# Side-chain swaps in a minibinder for a Rotaria glutathione S-transferase domain protein

The target is a glutathione S-transferase C-terminal domain-containing protein from Rotaria.

Target sequence: MTFQFRLYLYLLPFGMSFLRSVIRALKLGQLLARKFDLYGKLTSSIDDKDLLHGYIDGVVQCAYAARKFQNGLNSLNSLVRKSSTSFYYDQPEPTIADYFVFEAYTAARDYCRKLLPDEEDYQSLVKLKQMMRERPALANYFSKGLLFRCFTGSPKDSEYMARLATTF

Starting binder sequence: SKEERRREFTRNSLREFIEVAERIGTPAARRGIEIARRLLRGIDLDDIVELADLAQEMELASKDEDVRDHLRQIQMLLTFLYIANQ

Predicted starting complex, target first:
């Protein structure tokens, strides 16, 4: 049973509207990954392009779904913990998956008061967030006062923040 | 080439933004059109940042879900365009 299929089984209780929004987020993620070369590179452990793209797509969907699926952050942390590079699937540079997870964890940690317990429970996501924030491109972007947004909404959006607070 | 396809995708997205912003007609949308037209002539990192801010403001003000989706897509494009042109 694929990671994506297991994810959809966990999402069904949240209704078809949410499942459709996860699929829309995936489609946008795929488009951006293709246009900006964010699907990563083959490695010794993953030497099939279609397989790599499927794995990256799975993380994108899981990161977006973590807004309602509270255990999603645990799964995302466990998965990136296996990485020798601290980016998903041993990538030397971040992919679209790492950007989506960075935003999901940042939103859960910095903007939602019902964040799950201690950073010690999410040490691999803490590391990922740190590495992403330390990238010169992102550090410069944040220095302009912009809120980082990949795909989930703005922390200034009160309806979005209310949904996020009820999810965590 | 991948670079040429990215540039064409970017130009088409900016033109679509201009069409959407023309229908909105607010001061933020008019300023956004000005900046998007400048970006069509040449990439500038400060223009990317300002347009991303304006697109976010326009998204937050809109109740039309199709308009909000387009503005979200533009913000995400601008984020990766900024990253790619450092």
């Amino acid at each position: 049973m694929t990671f994506q299929f297991r994810l959809y089984l966990y999402l069904l209780p949240f209704g078809m509207s949410f499942l459709r929004s996860v699929i829309r987020a995936l489609k946008l993620g795929q488009l951006l990954a293709r246009k900006f070369d964010l699907y990563g590179k083959l490695t010794s452990s993953i030497d099939d392009k279609d397989l790599l793209h499927g794995y990256i797509d799975g993380v994108v969907q899981c990161a977006y779904a973590a807004r309602k699926f509270q255990n999603g952050l645990n799964s995302l942390n466990s998965l990136v913990r296996k990485s020798s590079t601290s980016f998903y699937y041993d990538q030397p540079e971040p992919t679209i998956a790492d950007y989506f997870v960075f935003e999901a964890y940042t939103a859960a940690r910095d903007y939602c008061r019902k964040l799950l317990p201690d950073e010690e429970d999410y040490q691999s996501l803490v590391k990922l967030k740190q590495m992403m924030r330390e990238r010169p491109a992102l550090a410069n972007y944040f220095s302009k006062g912009l809120l980082f947004r990949c795909f989930t909404g703005s922390p200034k959006d009160s309806e979005y923040m209310a949904r996020l607070a009820t999810t965590f | 080439s991948k670079e040429e396809r990215r540039r064409e995708f970017t130009r088409n997205s900016l033109r679509e933004f201009i069409e959407v912003a023309e229908r909105i007609g607010t001061p933020a949308a008019r300023r956004g059109i000005e900046i998007a037209r400048r970006l069509l002539r040449g990439i500038d990192l400060d223009d990317i940042v300002e347009l991303a801010d304006l697109a976010q403001e326009m998204e937050l003000a809109s109740k039309d879900e199709d308009v909000r989706d387009h503005l979200r897509q533009i913000q995400m494009l601008l984020t990766f365009l900024y990253i790619a042109n450092q």

All structures and effects described here come from computational scoring of the interface, and none from experiment.

## Helix 4 and its neighbours in the binder

The first trial swaps F to H at position 80, in the binder's helix 4. F80 sits among the target's L32, F36, L38, I96 and Y99. The variant is far inferior to the starting design by the score and is not carried forward. No reliable bound arrangement emerges, probably because a smaller, more polar ring is a poor filling for such a greasy pocket.

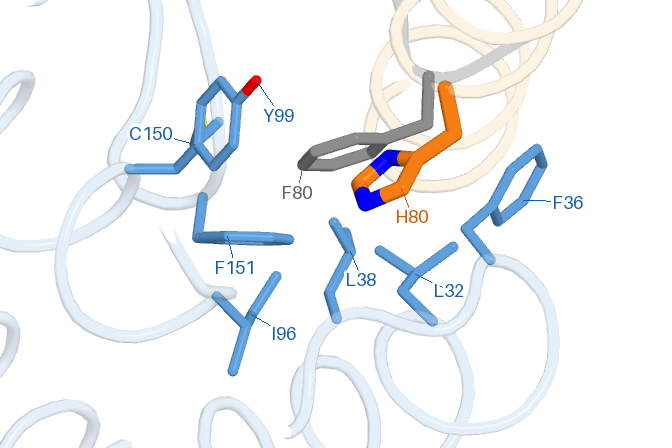
F to H at position 80, laid onto the earlier design's pose near the target's L32, F36, L38, I96 and Y99, with the old side chain gray, the new one orange and target residues blue. The close-ups each come from a single predicted structure, whose polar contacts are dashed; the discussion ignores those that don't recur across predictions.

Next comes E to D at position 59, in helix 3, where E59 forms a salt bridge with the target's R149. This swap is predicted to be advantageous, and the variant becomes the best design so far. D59 keeps the charge but, being one carbon shorter, holds no lasting contact with the target. The binder shifts and its M76 gains contact with the target's L32, so the benefit may be indirect.

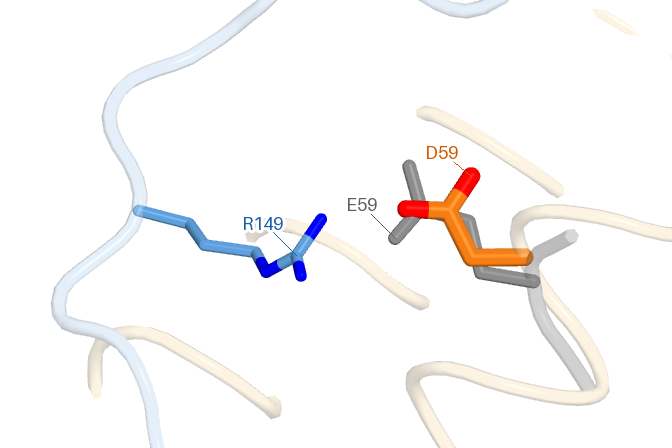
E to D at position 59, shown with the target's R149.

In helix 4, L77 rests against the target's F36. Swapping L to P at position 77 is predicted to be severely damaging, and the binder can no longer be placed with confidence. Proline lacks the backbone hydrogen that a helix needs for hydrogen bonding, so it probably distorts the helix that supplies most of the interface.

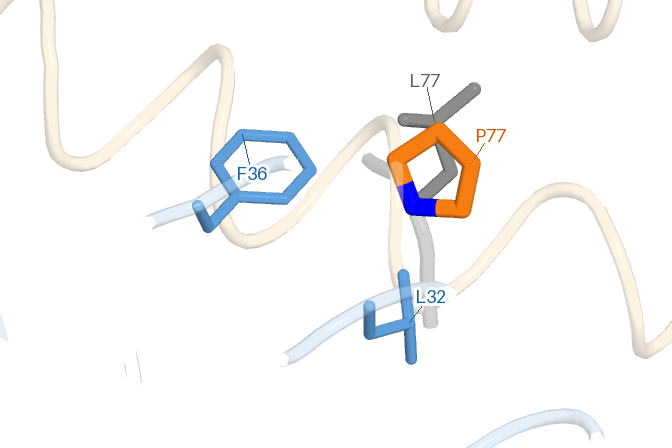
L to P at position 77, overlaid on the earlier pose beside the target's L32 and F36.

Another trial at the same F36 contact swaps L to M at position 77. It is predicted to be tolerated, with no clear gain, so leucine stays. M77 only grazes the target's L32 and F36, while the binder's F9 picks up contact with F36. Methionine is hydrophobic and comfortable in a helix, which may be enough here.

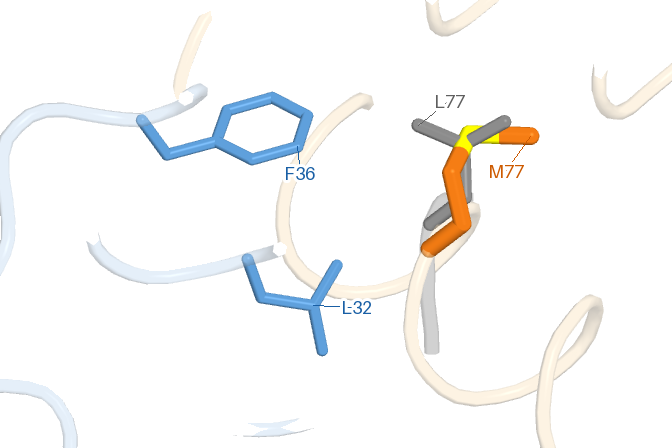
L to M at position 77, with the target's L32 and F36.

Helix 1 contributes F9, which lies against the target's L31 and K35. With F to L at position 9, the design is predicted to bind much worse. L9 reaches only K35, the binder moves, and its V49 and I83 lose their contacts with the target's K144 and Y99. The larger ring seems to brace the binder in a position on which distant contacts depend.

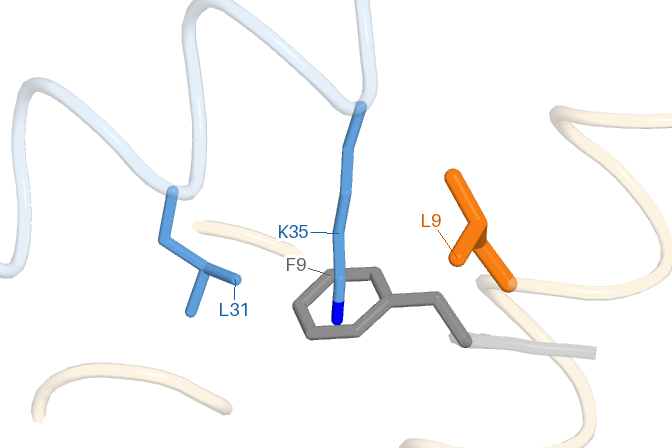
F to L at position 9, next to the target's L31 and K35.

Back in helix 4, Q73 touches the target's L28, and the swap is Q to H at position 73. The result is superior by the score and takes over as the best design so far. H73 still meets L28, and the binder's Q75 gains contact with the target's C150. A flat ring may cover the leucine better than a flexible amide does, while remaining polar enough to face water.

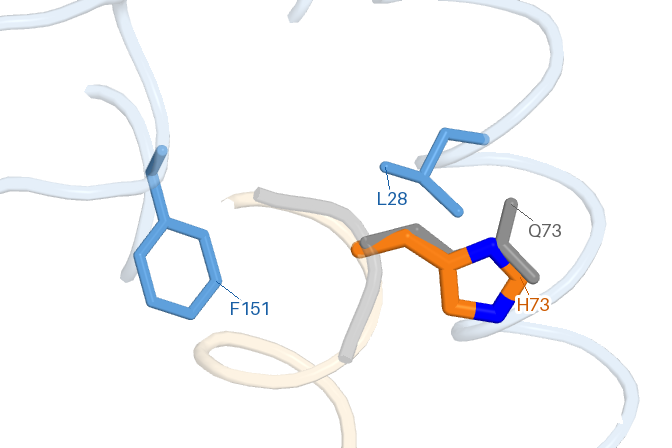
Q to H at position 73, with the target's L28 and F151.

## Around the target's Y141, F36 and R149

The binder's T79 hydrogen-bonds to the target's Y141 and nestles against Y141 and F148. The swap of T to Y at position 79 leaves the score about level, and threonine is retained. Y79 spreads across the target's Y99, L138, Y141 and C150 but gives up the hydrogen bond and the F148 contact. Elsewhere, the binder's Q75 trades the target's C150 for R149, and its Q86 reaches the target's N140. The gains and losses appear to cancel.

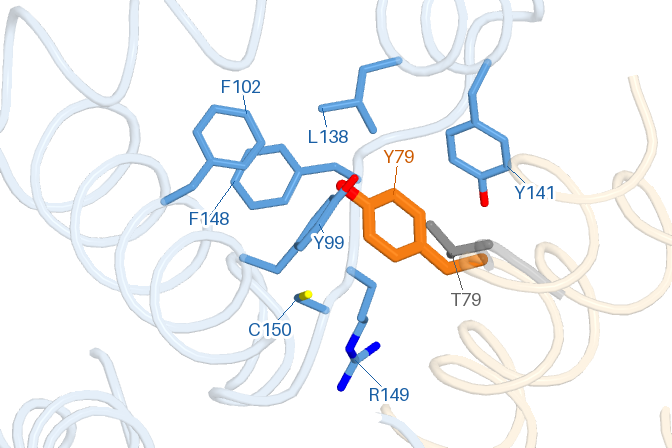
T to Y at position 79, among target residues including Y99, L138, Y141, F148 and C150.

One helical turn along, Y82 lies against the target's N140 and Y141 and hydrogen-bonds to N140. Swapping Y to N at position 82 gives a design that is far inferior by the score, with no trustworthy model of the complex. Asparagine can form hydrogen bonds, but it is much shorter and probably cannot replace the broad surface of the ring.

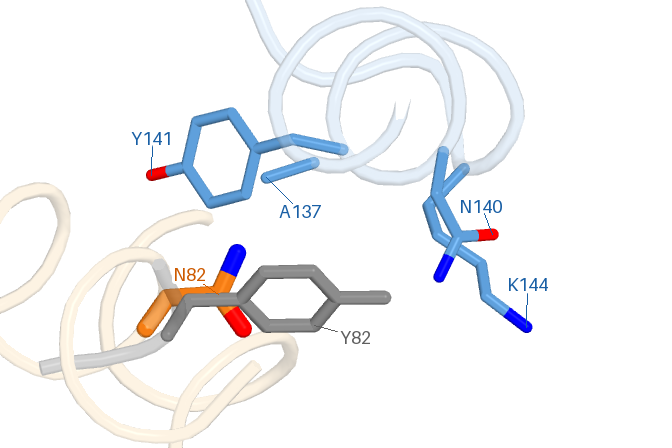
Y to N at position 82, laid onto the earlier pose near the target's N140, Y141 and K144.

The neighbouring L81 only brushes the target's F36. The swap of L to N at position 81 is predicted to be highly damaging, and the binder's placement becomes uncertain. So faint a contact does not explain the loss. The leucine may instead support the binder's own fold.

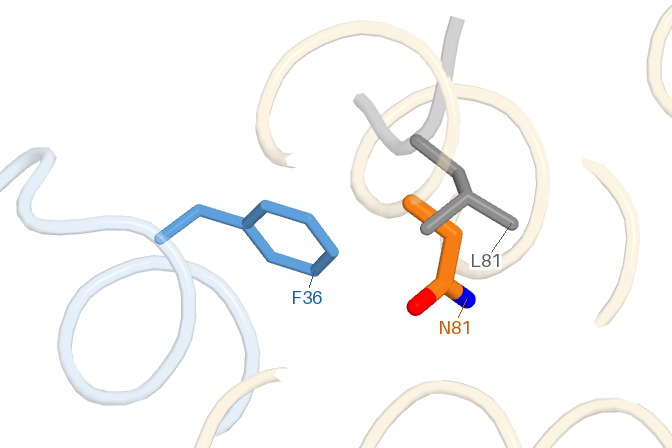
L to N at position 81, superimposed on the earlier pose beside the target's F36.

The next trial swaps Y to A at position 82, removing the side chain that covers the target's N140 and Y141. This variant is predicted to bind far worse, and no dependable pose is found. Alanine is an excellent helix former, so the likely problem is the missing ring rather than a weakened helix.

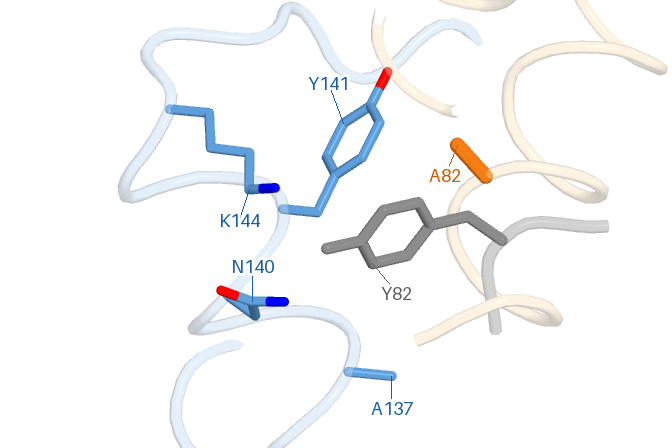
Y to A at position 82, with the target's A137, N140, Y141 and K144.

In helix 3, D59 has no persistent partner on the target. The swap of D to Y at position 59 proves inferior by the score, so aspartate remains. Y59 just skims the target's D157, while the binder's M76 and T79 lose the target's C150 and F148, respectively. A longer side chain here may nudge helix 4 out of its preferred seat.

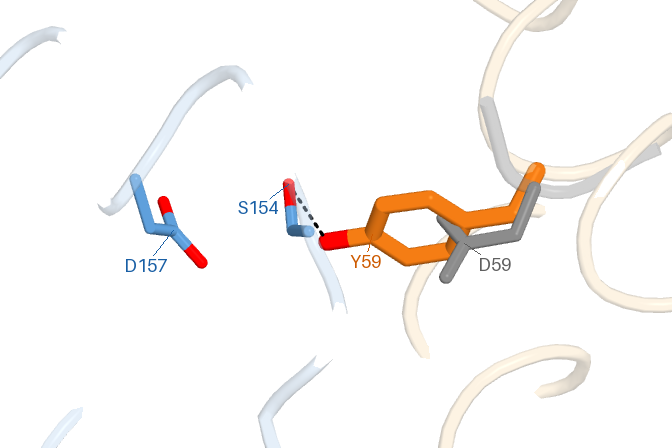
D to Y at position 59, near the target's S154 and D157.

Returning to the tyrosine that contacts the target's N140 and Y141, a trial swaps Y to L at position 82. The change is predicted to be strongly damaging. L82 keeps only the Y141 contact. The binder's L81 settles against the target's F36, but its R72 and Q75 both lose the target's C150. Hydrophobicity alone seems insufficient, perhaps because a branched side chain cannot cover this surface as a flat ring does.

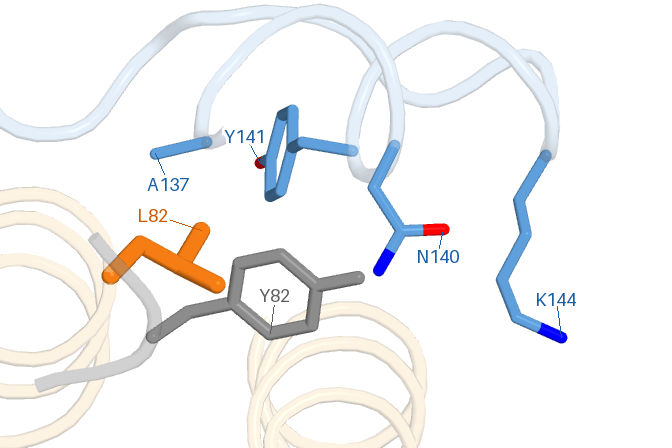
Y to L at position 82, beside the target's N140, Y141 and K144.

The swap of Y to F at position 82 removes just the hydroxyl from the ring that lies on the target's N140 and Y141. The variant is predicted to bind better and is now the best design so far. F82 loses the hydrogen bond, but it touches both residues and adds the target's K144. The binder's L81 also closes on the target's F36, although it did so with L82 too. Together, the swaps at position 82 suggest that the aromatic ring matters and the hydroxyl is dispensable.

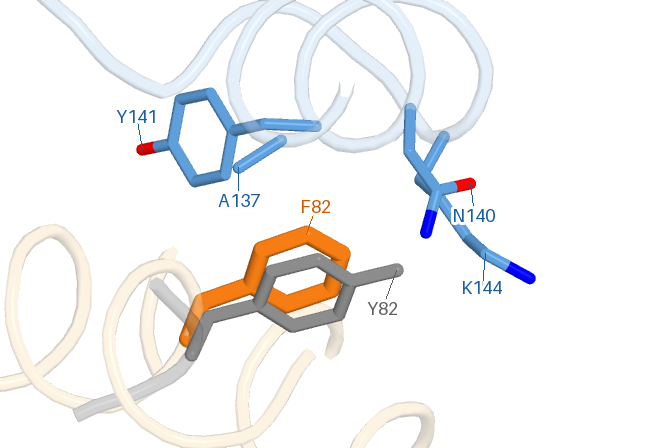
Y to F at position 82, with the target's A137, N140, Y141 and K144.

## Helices 3 and 4 across the binding face

D59 still has no regular contact with the target when D to E at position 59 restores the starting residue. The design is predicted to bind worse, so D59 stays. E59 does not recover its salt bridge in this setting, and the binder's F9 and L81 lose the target's L32 and F36, respectively. Aspartate thus outscores both glutamate and tyrosine, possibly through the way the binder sits, since its own contacts offer no explanation.

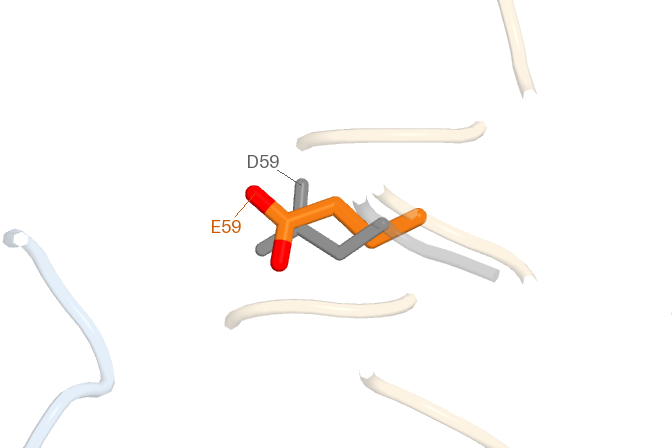
D to E at position 59, with no target residue close enough to be drawn.

M76 in helix 4 reaches the target's L28, L32, F100 and C150. After the swap of M to I at position 76, the design is far inferior by the score. I76 keeps L28, L32 and C150 and adds the target's R149 and F151, but loses F100. R149 gains a salt bridge with the binder's D59 and a hydrogen bond with its Q75, yet also lies near the like charge of its R72. The binder's I83 loses the target's Y99. Methionine's long, flexible chain probably reaches a depth that branched isoleucine cannot, and the added contacts do not compensate.

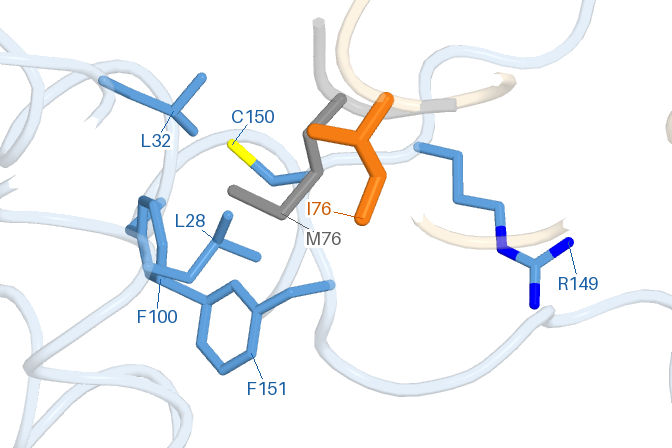
M to I at position 76, among the target's L28, L32, F100, R149, C150 and F151.

Near the end of helix 4, the small A84 touches the target's F36. Swapping A to Y at position 84 is predicted to be damaging. Y84 contacts the same residue and finds no new partner. The contacts give no clear cause, though the extra bulk may be awkward to accommodate.

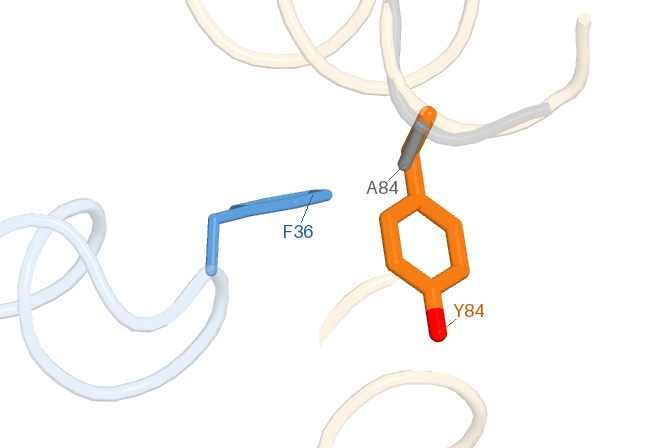
A to Y at position 84, next to the target's F36.

In the best design so far, L81 rests against the target's F36. The swap of L to I at position 81 is predicted to make binding much worse, and it yields no convincing complex. Isoleucine is as large and greasy as leucine, but it branches next to the backbone. Both it and asparagine favor helices less than leucine does, so this position may depend on leucine's shape and helix preference.

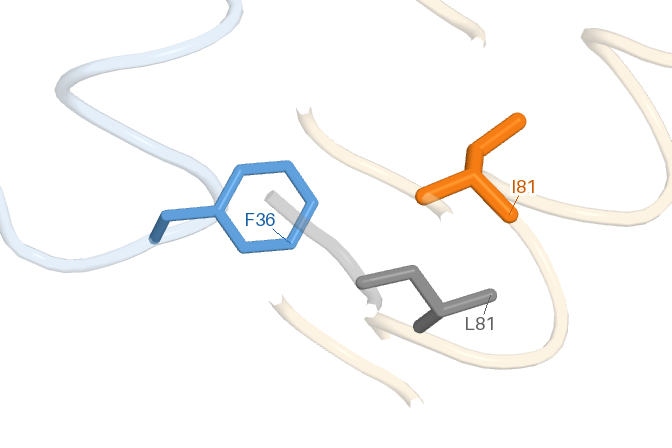
L to I at position 81, shown with the target's F36.

In helix 3, V49 touches the target's K144. The variant with V to L at position 49 is inferior by the score, and valine is kept. L49 retains K144 and adds the target's Y141, so the contacts do not account for the decline. The longer side chain might crowd the binder's F82, which uses the same two target residues.

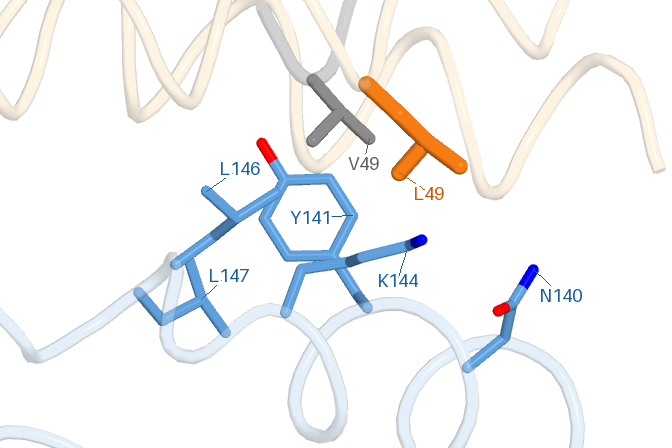
V to L at position 49, near target residues including Y141, K144 and L146.

## The whole interface

The best design overall carries three swaps: E to D at position 59, Q to H at position 73 and Y to F at position 82. It is far superior to the starting design by the score, and its interface is predicted with confidence.

Final binder sequence: SKEERRREFTRNSLREFIEVAERIGTPAARRGIEIARRLLRGIDLDDIVELADLAQEMDLASKDEDVRDHLRHIQMLLTFLFIANQ

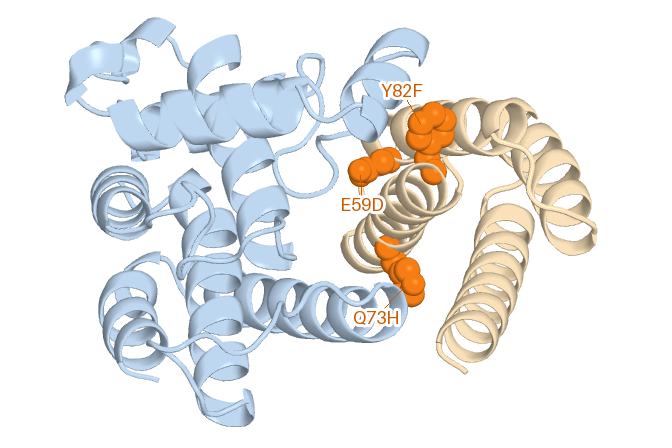
The whole final complex, with the target pale blue, the binder pale orange and the side chains that differ from the start as orange spheres.

The predictions favor an unbroken helix 4 laid along the target's hydrophobic surface. They favor phenylalanine at binder position 80 for the pocket of L32, F36, L38, I96 and Y99, and methionine at 76 to reach the target's F100. Position 82 calls for an aromatic ring against the target's N140, Y141 and K144, preferably phenylalanine. Histidine at 73 suits the target's L28, and phenylalanine at 9 suits its L31, L32 and K35.

Around these residues, the predictions favor leucine at binder position 81 and the compact V49, D59 and A84. Position 77 accepts leucine or methionine, and position 79 threonine or tyrosine. The final model also has salt bridges from the binder's K2 to the target's D37, from D66 and D69 to the target's R24, and from R68 to the target's D157, although no trial tests them.

The changes to avoid, by these predictions, are proline within helix 4, a polar ring at 80, loss of the ring at 9 or 82, isoleucine at 76 or 81, asparagine at 81, and added bulk at 49, 59 or 84. Against this target, a well-fitting shape appears to count for more than an extra contact or a single hydrogen bond.